Substitutions in a nanobody against an Acinetobacter Mur ligase domain

The target is the Mur ligase C-terminal domain-containing protein from Acinetobacter sp. 38-8.

Target sequence: MRKFLKYNKQYTDVVAVFSMLADKDISSVTDLLKTTVKDWFIASLNVPRAAPLHQLHDALQGQQVYEYGNIQQAFEDVLKQSNNNQLILVCGSFHTLEAVWEYLEQCQ

Starting nanobody, numbered sequentially rather than by an antibody scheme: QVQLVESGGGLVQAGGSLRLSCAASGSDFIVRYMGWYRQAPGKQRELVAVITSDGNTYYADSVEGRSTISSDNAKNTVYLQLSSLKPEDTAVYYCNAAVSYSSDPRRVDEYWGQGTQVTVSS

In silico complex, binder last:
Amino acid sequence: MRKFLKYNKQYTDVVAVFSMLADKDISSVTDLLKTTVKDWFIASLNVPRAAPLHQLHDALQGQQVYEYGNIQQAFEDVLKQSNNNQLILVCGSFHTLEAVWEYLEQCQ
Amino acid sequence: QVQLVESGGGLVQAGGSLRLSCAASGSDFIVRYMGWYRQAPGKQRELVAVITSDGNTYYADSVEGRSTISSDNAKNTVYLQLSSLKPEDTAVYYCNAAVSYSSDPRRVDEYWGQGTQVTVSS
Repeated sequence: MRKFLKYNKQYTDVVAVFSMLADKDISSVTDLLKTTVKDWFIASLNVPRAAPLHQLHDALQGQQVYEYGNIQQAFEDVLKQSNNNQLILVCGSFHTLEAVWEYLEQCQ
Repeated sequence: QVQLVESGGGLVQAGGSLRLSCAASGSDFIVRYMGWYRQAPGKQRELVAVITSDGNTYYADSVEGRSTISSDNAKNTVYLQLSSLKPEDTAVYYCNAAVSYSSDPRRVDEYWGQGTQVTVSS
């Protein structure tokens, strides 16, 4: 999947729709992406083990962060403001991908 | 800009109690959550407690049962009550706040205080 996002387009920046479970090493994931991601669009997942917003934010010190009530709202706002020069990265957890996938199914 | 001012640190005997306060001030901001972190010499900074603007609280295992975080939302102030203090609680305690702005309510910025020393003697 990453290959397709890189092959045919030059992007000016990368934005991330991001969340994780509380018991994961969130900082290790965010440390890999901090130098690449310009803006972070986060929400706590609607599952019992979701990382609360303060935990996600702690792993994103020094980064530009936007908070939402759920991942679908975050993704929706990214779509409204994004342009063809931005890469949208949906990452952190299968639950994050699932929420975006459900949104995309509703739009069809 | 938001400024955080901590108070209440100092020297206390083991088994004692201490109350830390932190007030957030500035223009045109809304507190989303506030909390306390601490850093002992030679150790990484660690979470102590967080309270959200709607009253949810989160505690590190090391202080659960011995600490209470509370807030006065009208004053944008957070309090941390520590009891049954141990020498291991000796650290610099930092106030943290996450805020948003009416002009861009989705944007959240974090601010940190300068830290206040807590020293627990035997």

All structures and binding effects here are computed, so treat them as educated guesses, not measurements.

1. Relative to the starting nanobody, Arg32→Ala + Tyr33→His + Val50→Ile + Val108→Ile probably binds worse. In CDR1, Arg32 forms a salt bridge with target Glu67, and Tyr33 lies against target His54 and His57. Val50 in CDR2 also meets His54, while Val108 in CDR3 touches His57 and Glu67. Alanine cannot make that salt bridge, but the mutant has no reliable placement, and any of the four could be responsible.

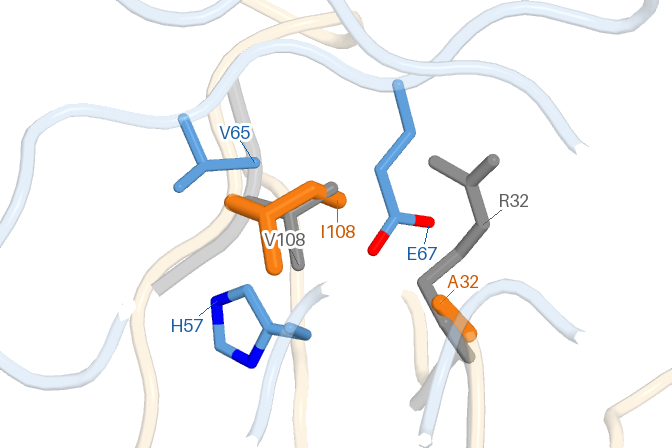
Val108→Ile and Arg32→Ala near target His57, Val65 and Glu67, with old side chains gray, new ones orange and target residues blue. In every panel, a dashed line is a polar contact in that particular model; the description keeps to bonds found in a majority of the models.

2. Here's what Asp104→Thr is predicted to do: it raises affinity. This CDR3 aspartate only grazes target Tyr66, and threonine makes no lasting contact, so the contacts don't explain the gain. Removing a negative charge may help, or the loop may settle differently. This mutant becomes the working design.

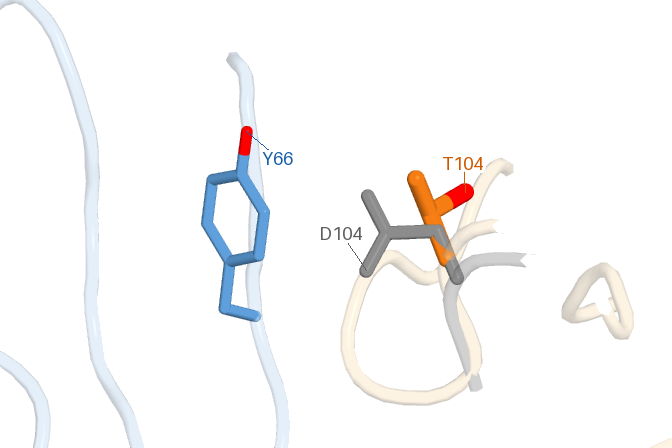
Asp104→Thr beside target Tyr66.

3. The modelled interaction between the target and the Asn56→Ser mutant is essentially unaffected. Neither small polar residue keeps in touch with the target from this CDR2 position, which fits the neutral result. The working design stays as it is.

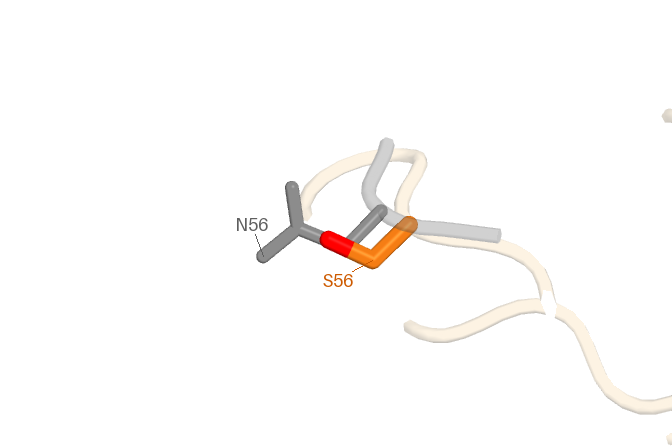
Asn56→Ser, with no target residue close enough to draw.

4. According to the prediction, Tyr101→Pro + Arg106→Asn + Val108→Tyr + Glu110→Ala makes the binder much worse at holding the target. All four are in CDR3. In the working design, Arg106 and Val108 form backbone hydrogen bonds with target strand residues Glu67 and Val65, Glu110 rests against target His57, and Tyr101 makes no regular contact. The mutant finds no convincing pose. Proline or a bulky tyrosine could upset the loop's fit to the strand.

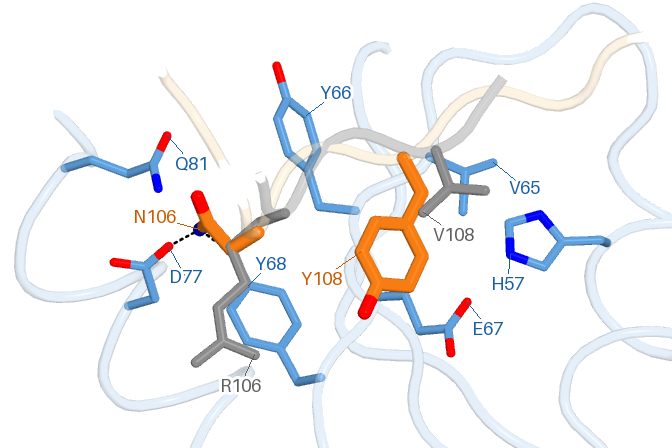
Arg106→Asn and Val108→Tyr near target His57 and the stretch from Val65 to Tyr68.

5. Compared with the working design, Tyr58→Lys probably binds far worse. The CDR2 tyrosine sits against target Pro52 and His54, and with lysine the model cannot place the binder confidently. This single substitution shows that the position matters, presumably because a flat ring covers those two rings better than a flexible, charged chain.

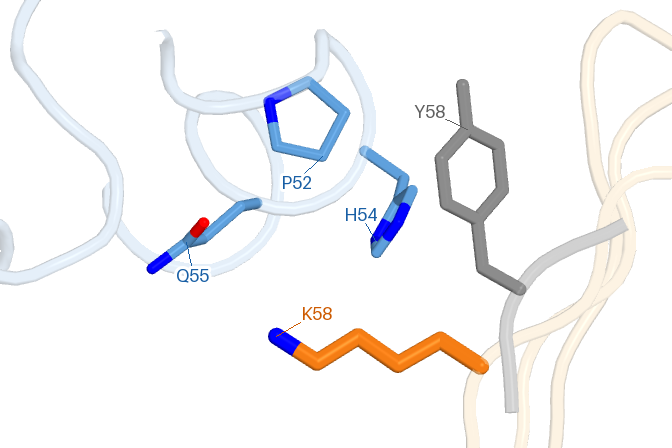
Tyr58→Lys near target Pro52, His54 and Gln55.

6. Tyr33→Leu + Arg106→Glu sharply lowers predicted affinity. Tyr33 had been touching target His54, and Arg106 lay along target Tyr68 while hydrogen bonding to the backbone of Glu67. No dependable pose remains. Putting a negative charge near Glu67 is a plausible problem, though this pair cannot separate the two effects.

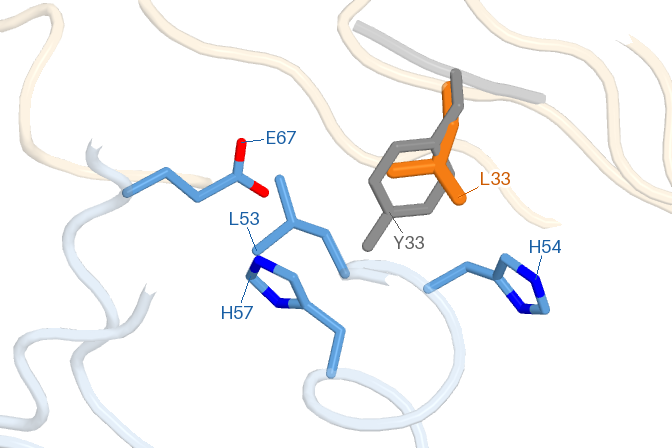
Tyr33→Leu, overlaid on the earlier pose, near target Leu53, His54, His57 and Glu67.

7. The computed interaction suffers badly with Tyr33→Val + Arg107→Thr. The old residues lean on target His54 and, from CDR3, on target Tyr66. Both replacements are short and beta-branched, so they may not reach those rings, but the mutant's placement is too uncertain to tell.

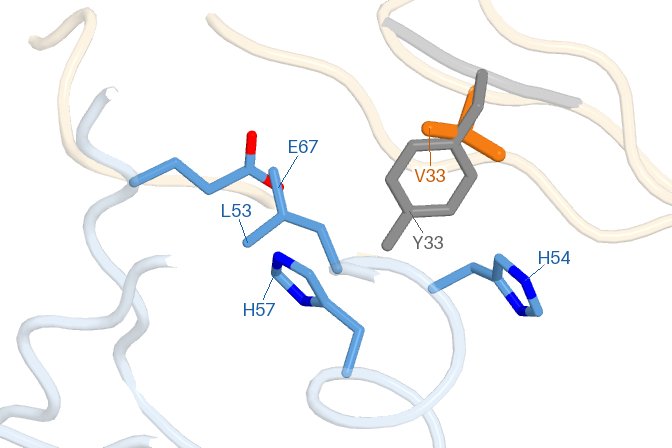
Tyr33→Val, overlaid on the earlier pose, near target Leu53, His54, His57 and Glu67.

8. The prediction has Asp28→Asn + Ile30→Ser + Tyr33→Leu + Asn56→Ser holding the target better. Only position 33 is in steady contact, and leucine meets both target His54 and His57 where tyrosine now meets only His54. Elsewhere, framework Tyr37 gains a hydrogen bond to target Gln61, Arg107 reaches target Gln64, Glu110 shifts from His57 to Gln61, and Val108 leaves Glu67.

Leucine may fit the helix more snugly, although the CDR1 substitutions at 28 and 30 could contribute indirectly. Its presence here also points to Arg106→Glu as the likelier problem in mutant 6. All four substitutions enter the working design.

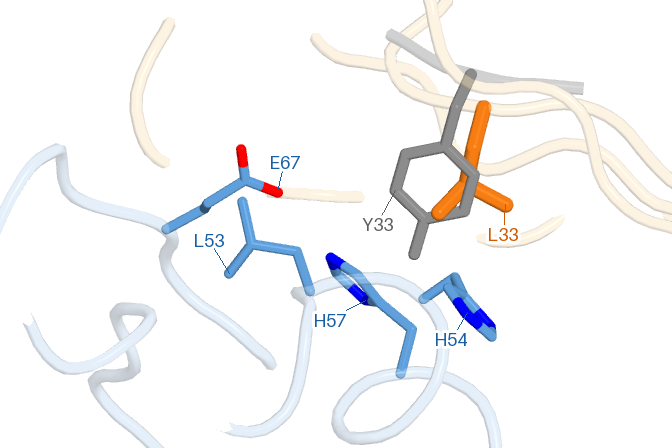
Tyr33→Leu among target Leu53, His54, His57 and Glu67.

9. Next to the working design, Arg32→Tyr + Arg106→Ser + Asp109→Arg + Glu110→Gly probably binds much worse. It gives up Arg32's salt bridge to target Glu67 and the side chains touching target Tyr68 (Arg106) and Gln61 (Glu110), while Asp109 only brushed Gln64. No clear pose emerges. Losing both arginines around Glu67 may be costly, and glycine could loosen CDR3.

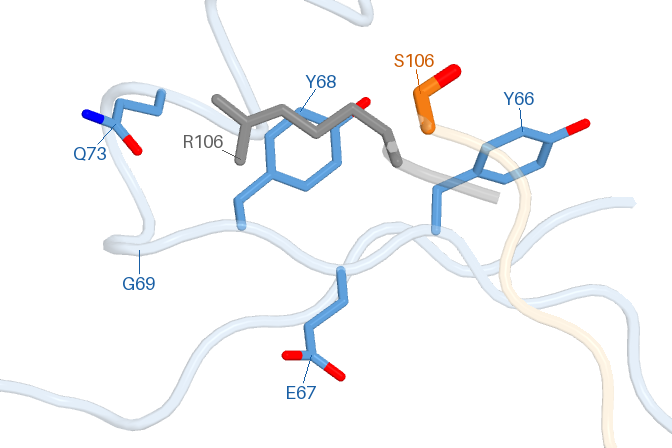
Arg106→Ser, overlaid on the earlier pose, near target Tyr66, Glu67, Tyr68 and Gln73.

10. Here's the expected effect of Val108→Leu + Glu110→Thr: affinity rises. Leu108 keeps the backbone hydrogen bond to target Val65 and rests on Glu67 instead of His57. Thr110 takes up His57, whereas the glutamate touched Gln61. Binder Arg32 and Leu33 both reach target Leu53, and Arg32 closes up against Glu67, though contacts from Leu33 to His54 and Tyr58 to Pro52 go, as does Arg107's hydrogen bond to Gln64.

The longer leucine and compact, uncharged threonine may share the space between helix and strand better. Neither is tested alone, and both join the working design.

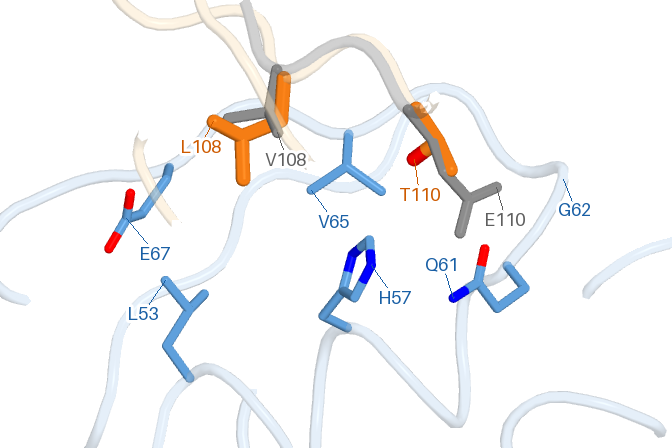
Val108→Leu and Glu110→Thr near target Leu53, His57, Gln61, Val65 and Glu67.

11. The predicted interaction is far weaker for the Tyr58→Asn + Arg106→Ser mutant, which has no trustworthy pose. Small polar residues replace the large ones covering target His54 and Tyr68. Serine could in principle keep the backbone bond to Glu67, so lost side-chain contact is a reasonable suspect at both sites.

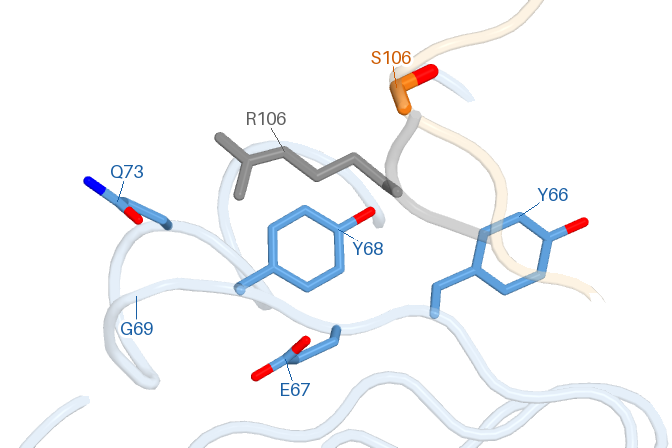
Arg106→Ser, overlaid on the earlier pose, beside the target's Tyr66 to Gly69 segment.

12. According to the model, Leu33→Phe + Thr110→Tyr leaves the binder worse at holding the target. Tyr110 hydrogen bonds to target His57 and spreads over Leu60, Gln61 and Val65, reaching much further than threonine. However, Phe33 keeps only His57, both it and Arg32 lose target Leu53, and binder Asn96 loses its hydrogen bond to His57. The added bulk seems to displace useful contacts.

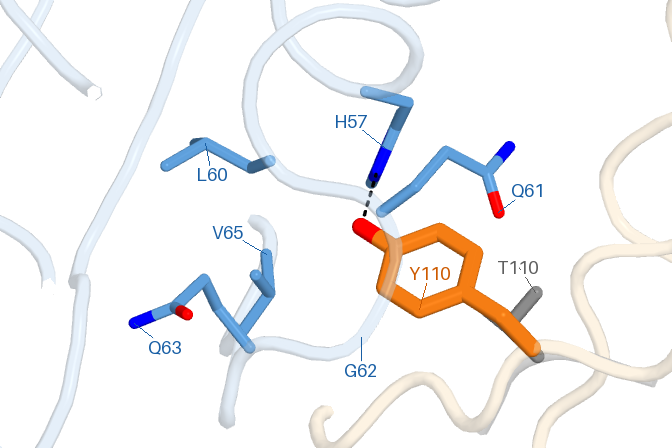
Thr110→Tyr among target His57, Leu60, Gln61 and Val65.

13. Relative to the working design, Tyr58→Ile + Thr110→Val probably binds far worse. The old residues touch target His54 and His57 respectively, and the mutant cannot be placed with confidence. Valine keeps threonine's shape while dropping its hydroxyl, so losing the ring at 58 looks the bigger disturbance, though that is an inference.

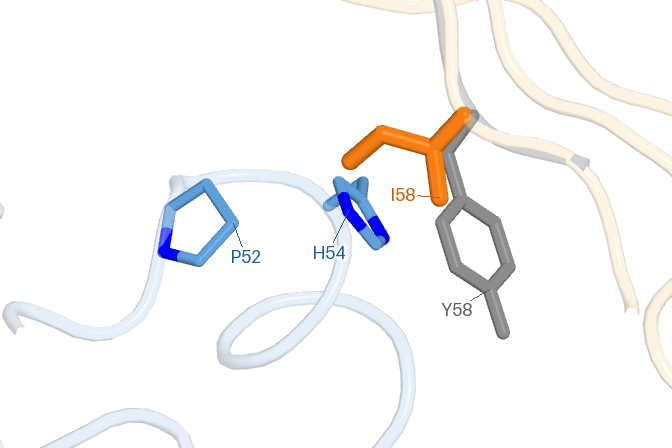
Tyr58→Ile, overlaid on the earlier pose, beside target Pro52 and His54.

14. Tyr58→Lys + Asp109→His brings a large drop in computed affinity. This time a pose survives: Lys58 still touches target His54, while His109 loses the aspartate's faint contact with target Gln64. Leu33 even regains His54, and Arg107 its hydrogen bond to Gln64. The contacts alone don't explain the drop, but alongside mutant 5 it suggests that reaching His54 is no substitute for covering it with a ring.

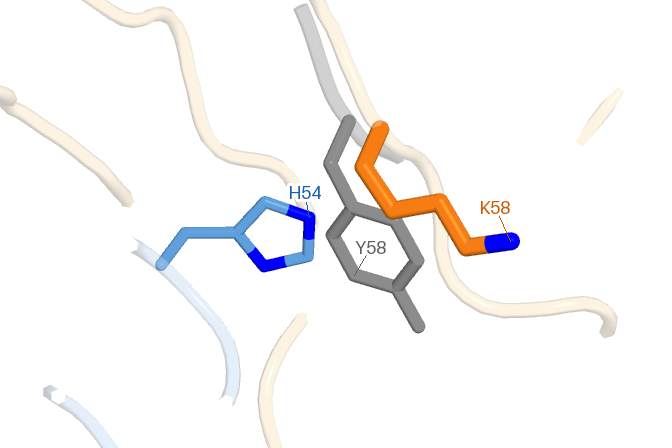
Tyr58→Lys against target His54.

15. The modelled interaction suffers heavily with Leu33→Met + Ala98→Asp. Met33 keeps target Leu53 but trades His57 for His54. In CDR3, Asp98 presses against His57 and hydrogen bonds to it, where alanine hardly made contact. Despite some gains along CDR3, Arg32 loses its packing against Leu53 and Glu67, and Tyr37 its hydrogen bond to Gln61. Burying a carboxylate may cost more than the new bond returns.

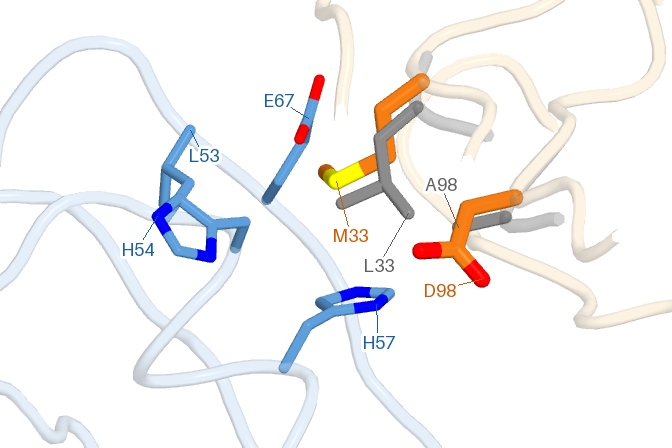
Leu33→Met and Ala98→Asp near target Leu53, His54, His57 and Glu67.

16. By the prediction, Val50→Leu + Asn96→Lys + Arg106→Tyr + Asp109→Glu makes the binder much poorer at holding the target. The nanobody moves to a different site. Leu50 meets target Phe94 and Trp101, Lys96 forms a salt bridge with target Glu105, Tyr106 touches target Lys9, and Glu109 grazes target Gln108. These contacts probably reflect the original fit failing, including Asn96's hydrogen bonds from CDR3 to His57 and Gln61.

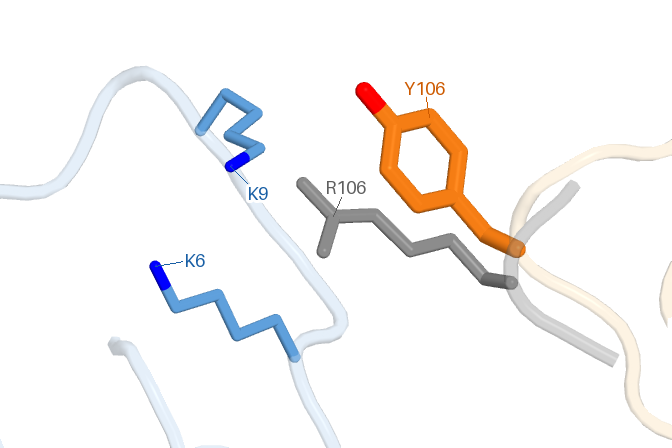
Arg106→Tyr near target Lys6 and Lys9, with the old binder overlaid on the new pose.

17. Against the working design, Arg32→Lys + Arg107→Tyr + Leu108→Ile + Thr110→Lys probably binds much worse, and its pose is unresolved. The old residues contact target Leu53, His57 and the stretch from Gln64 to Glu67. Lysine keeps Arg32's charge but not its flat guanidinium group, isoleucine moves the branch closer to the backbone, and Lys110 may crowd His57. None can be singled out.

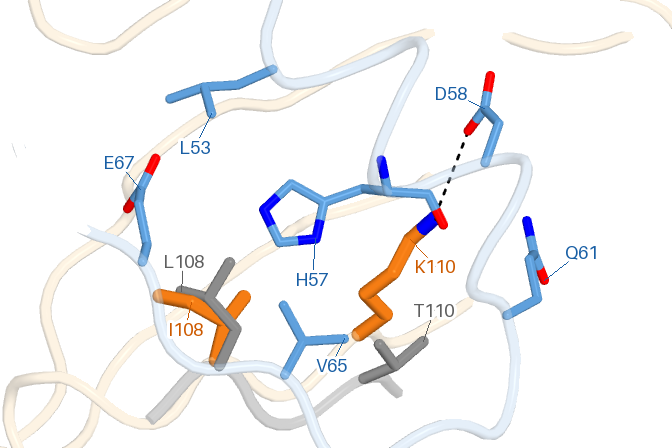
Leu108→Ile and Thr110→Lys near target His57, Gln61, Val65 and Glu67.

18. Here's what Asn96→His does in the model: it lowers affinity greatly. Asparagine hydrogen bonds to both target His57 and Gln61, whereas histidine keeps only His57. Arg32 also loses target Leu53, and regained contacts with Pro52, His54 and Gln64 don't compensate. The small amide apparently bridges the two target residues in a way the larger ring cannot.

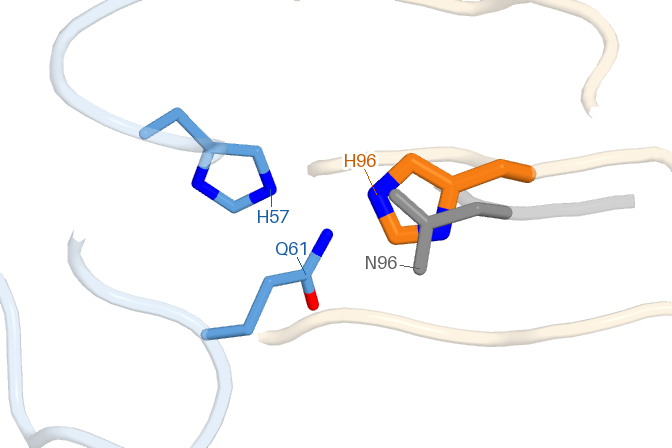
Asn96→His beside target His57 and Gln61.

The best design overall is mutant 10, carrying Asp28→Asn + Ile30→Ser + Tyr33→Leu + Asn56→Ser + Asp104→Thr + Val108→Leu + Glu110→Thr. It has a confidently modelled interface and is predicted to bind far better than the start.

Final sequence: QVQLVESGGGLVQAGGSLRLSCAASGSNFSVRLMGWYRQAPGKQRELVAVITSDGSTYYADSVEGRSTISSDNAKNTVYLQLSSLKPEDTAVYYCNAAVSYSSTPRRLDTYWGQGTQVTVSS

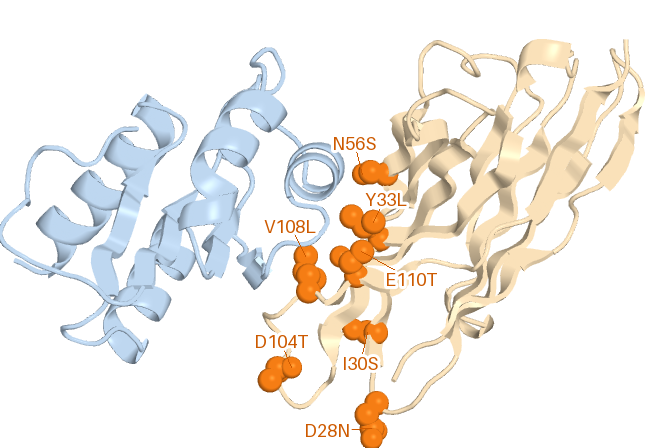
The final complex, with the target pale blue, the binder pale orange and side chains that differ from the start as orange spheres.

So what does this target want? The predictions favor a binder that grips the helix carrying Leu53, His54 and His57 together with the strand from Val65 to Tyr68. On the helix side, the clearest preferences, each backed by a single substitution, are binder Tyr58 over His54 and Asn96 bridging His57 and Gln61. Moderately sized Leu33, Val50 and Thr110 fill in around the helix, and Tyr37 hydrogen bonds to target Asp58 and Gln61.

On the strand side, the predictions favor CDR3 backbone pairing through positions 106 and 108, with leucine at 108. They also favor keeping the arginines: Arg32 for the salt bridge to Glu67, and Arg106 and Arg107 against Tyr68 and Tyr66, though these are only ever replaced in combination. Away from the main contacts, threonine is preferred to aspartate at 104.

Avoid removing the ring at 58 or enlarging 96, and be wary of extra bulk at 33 and 110 or acids at 98 and 106. Several mutants gain contacts and still lose predicted affinity, so check what each new contact displaces.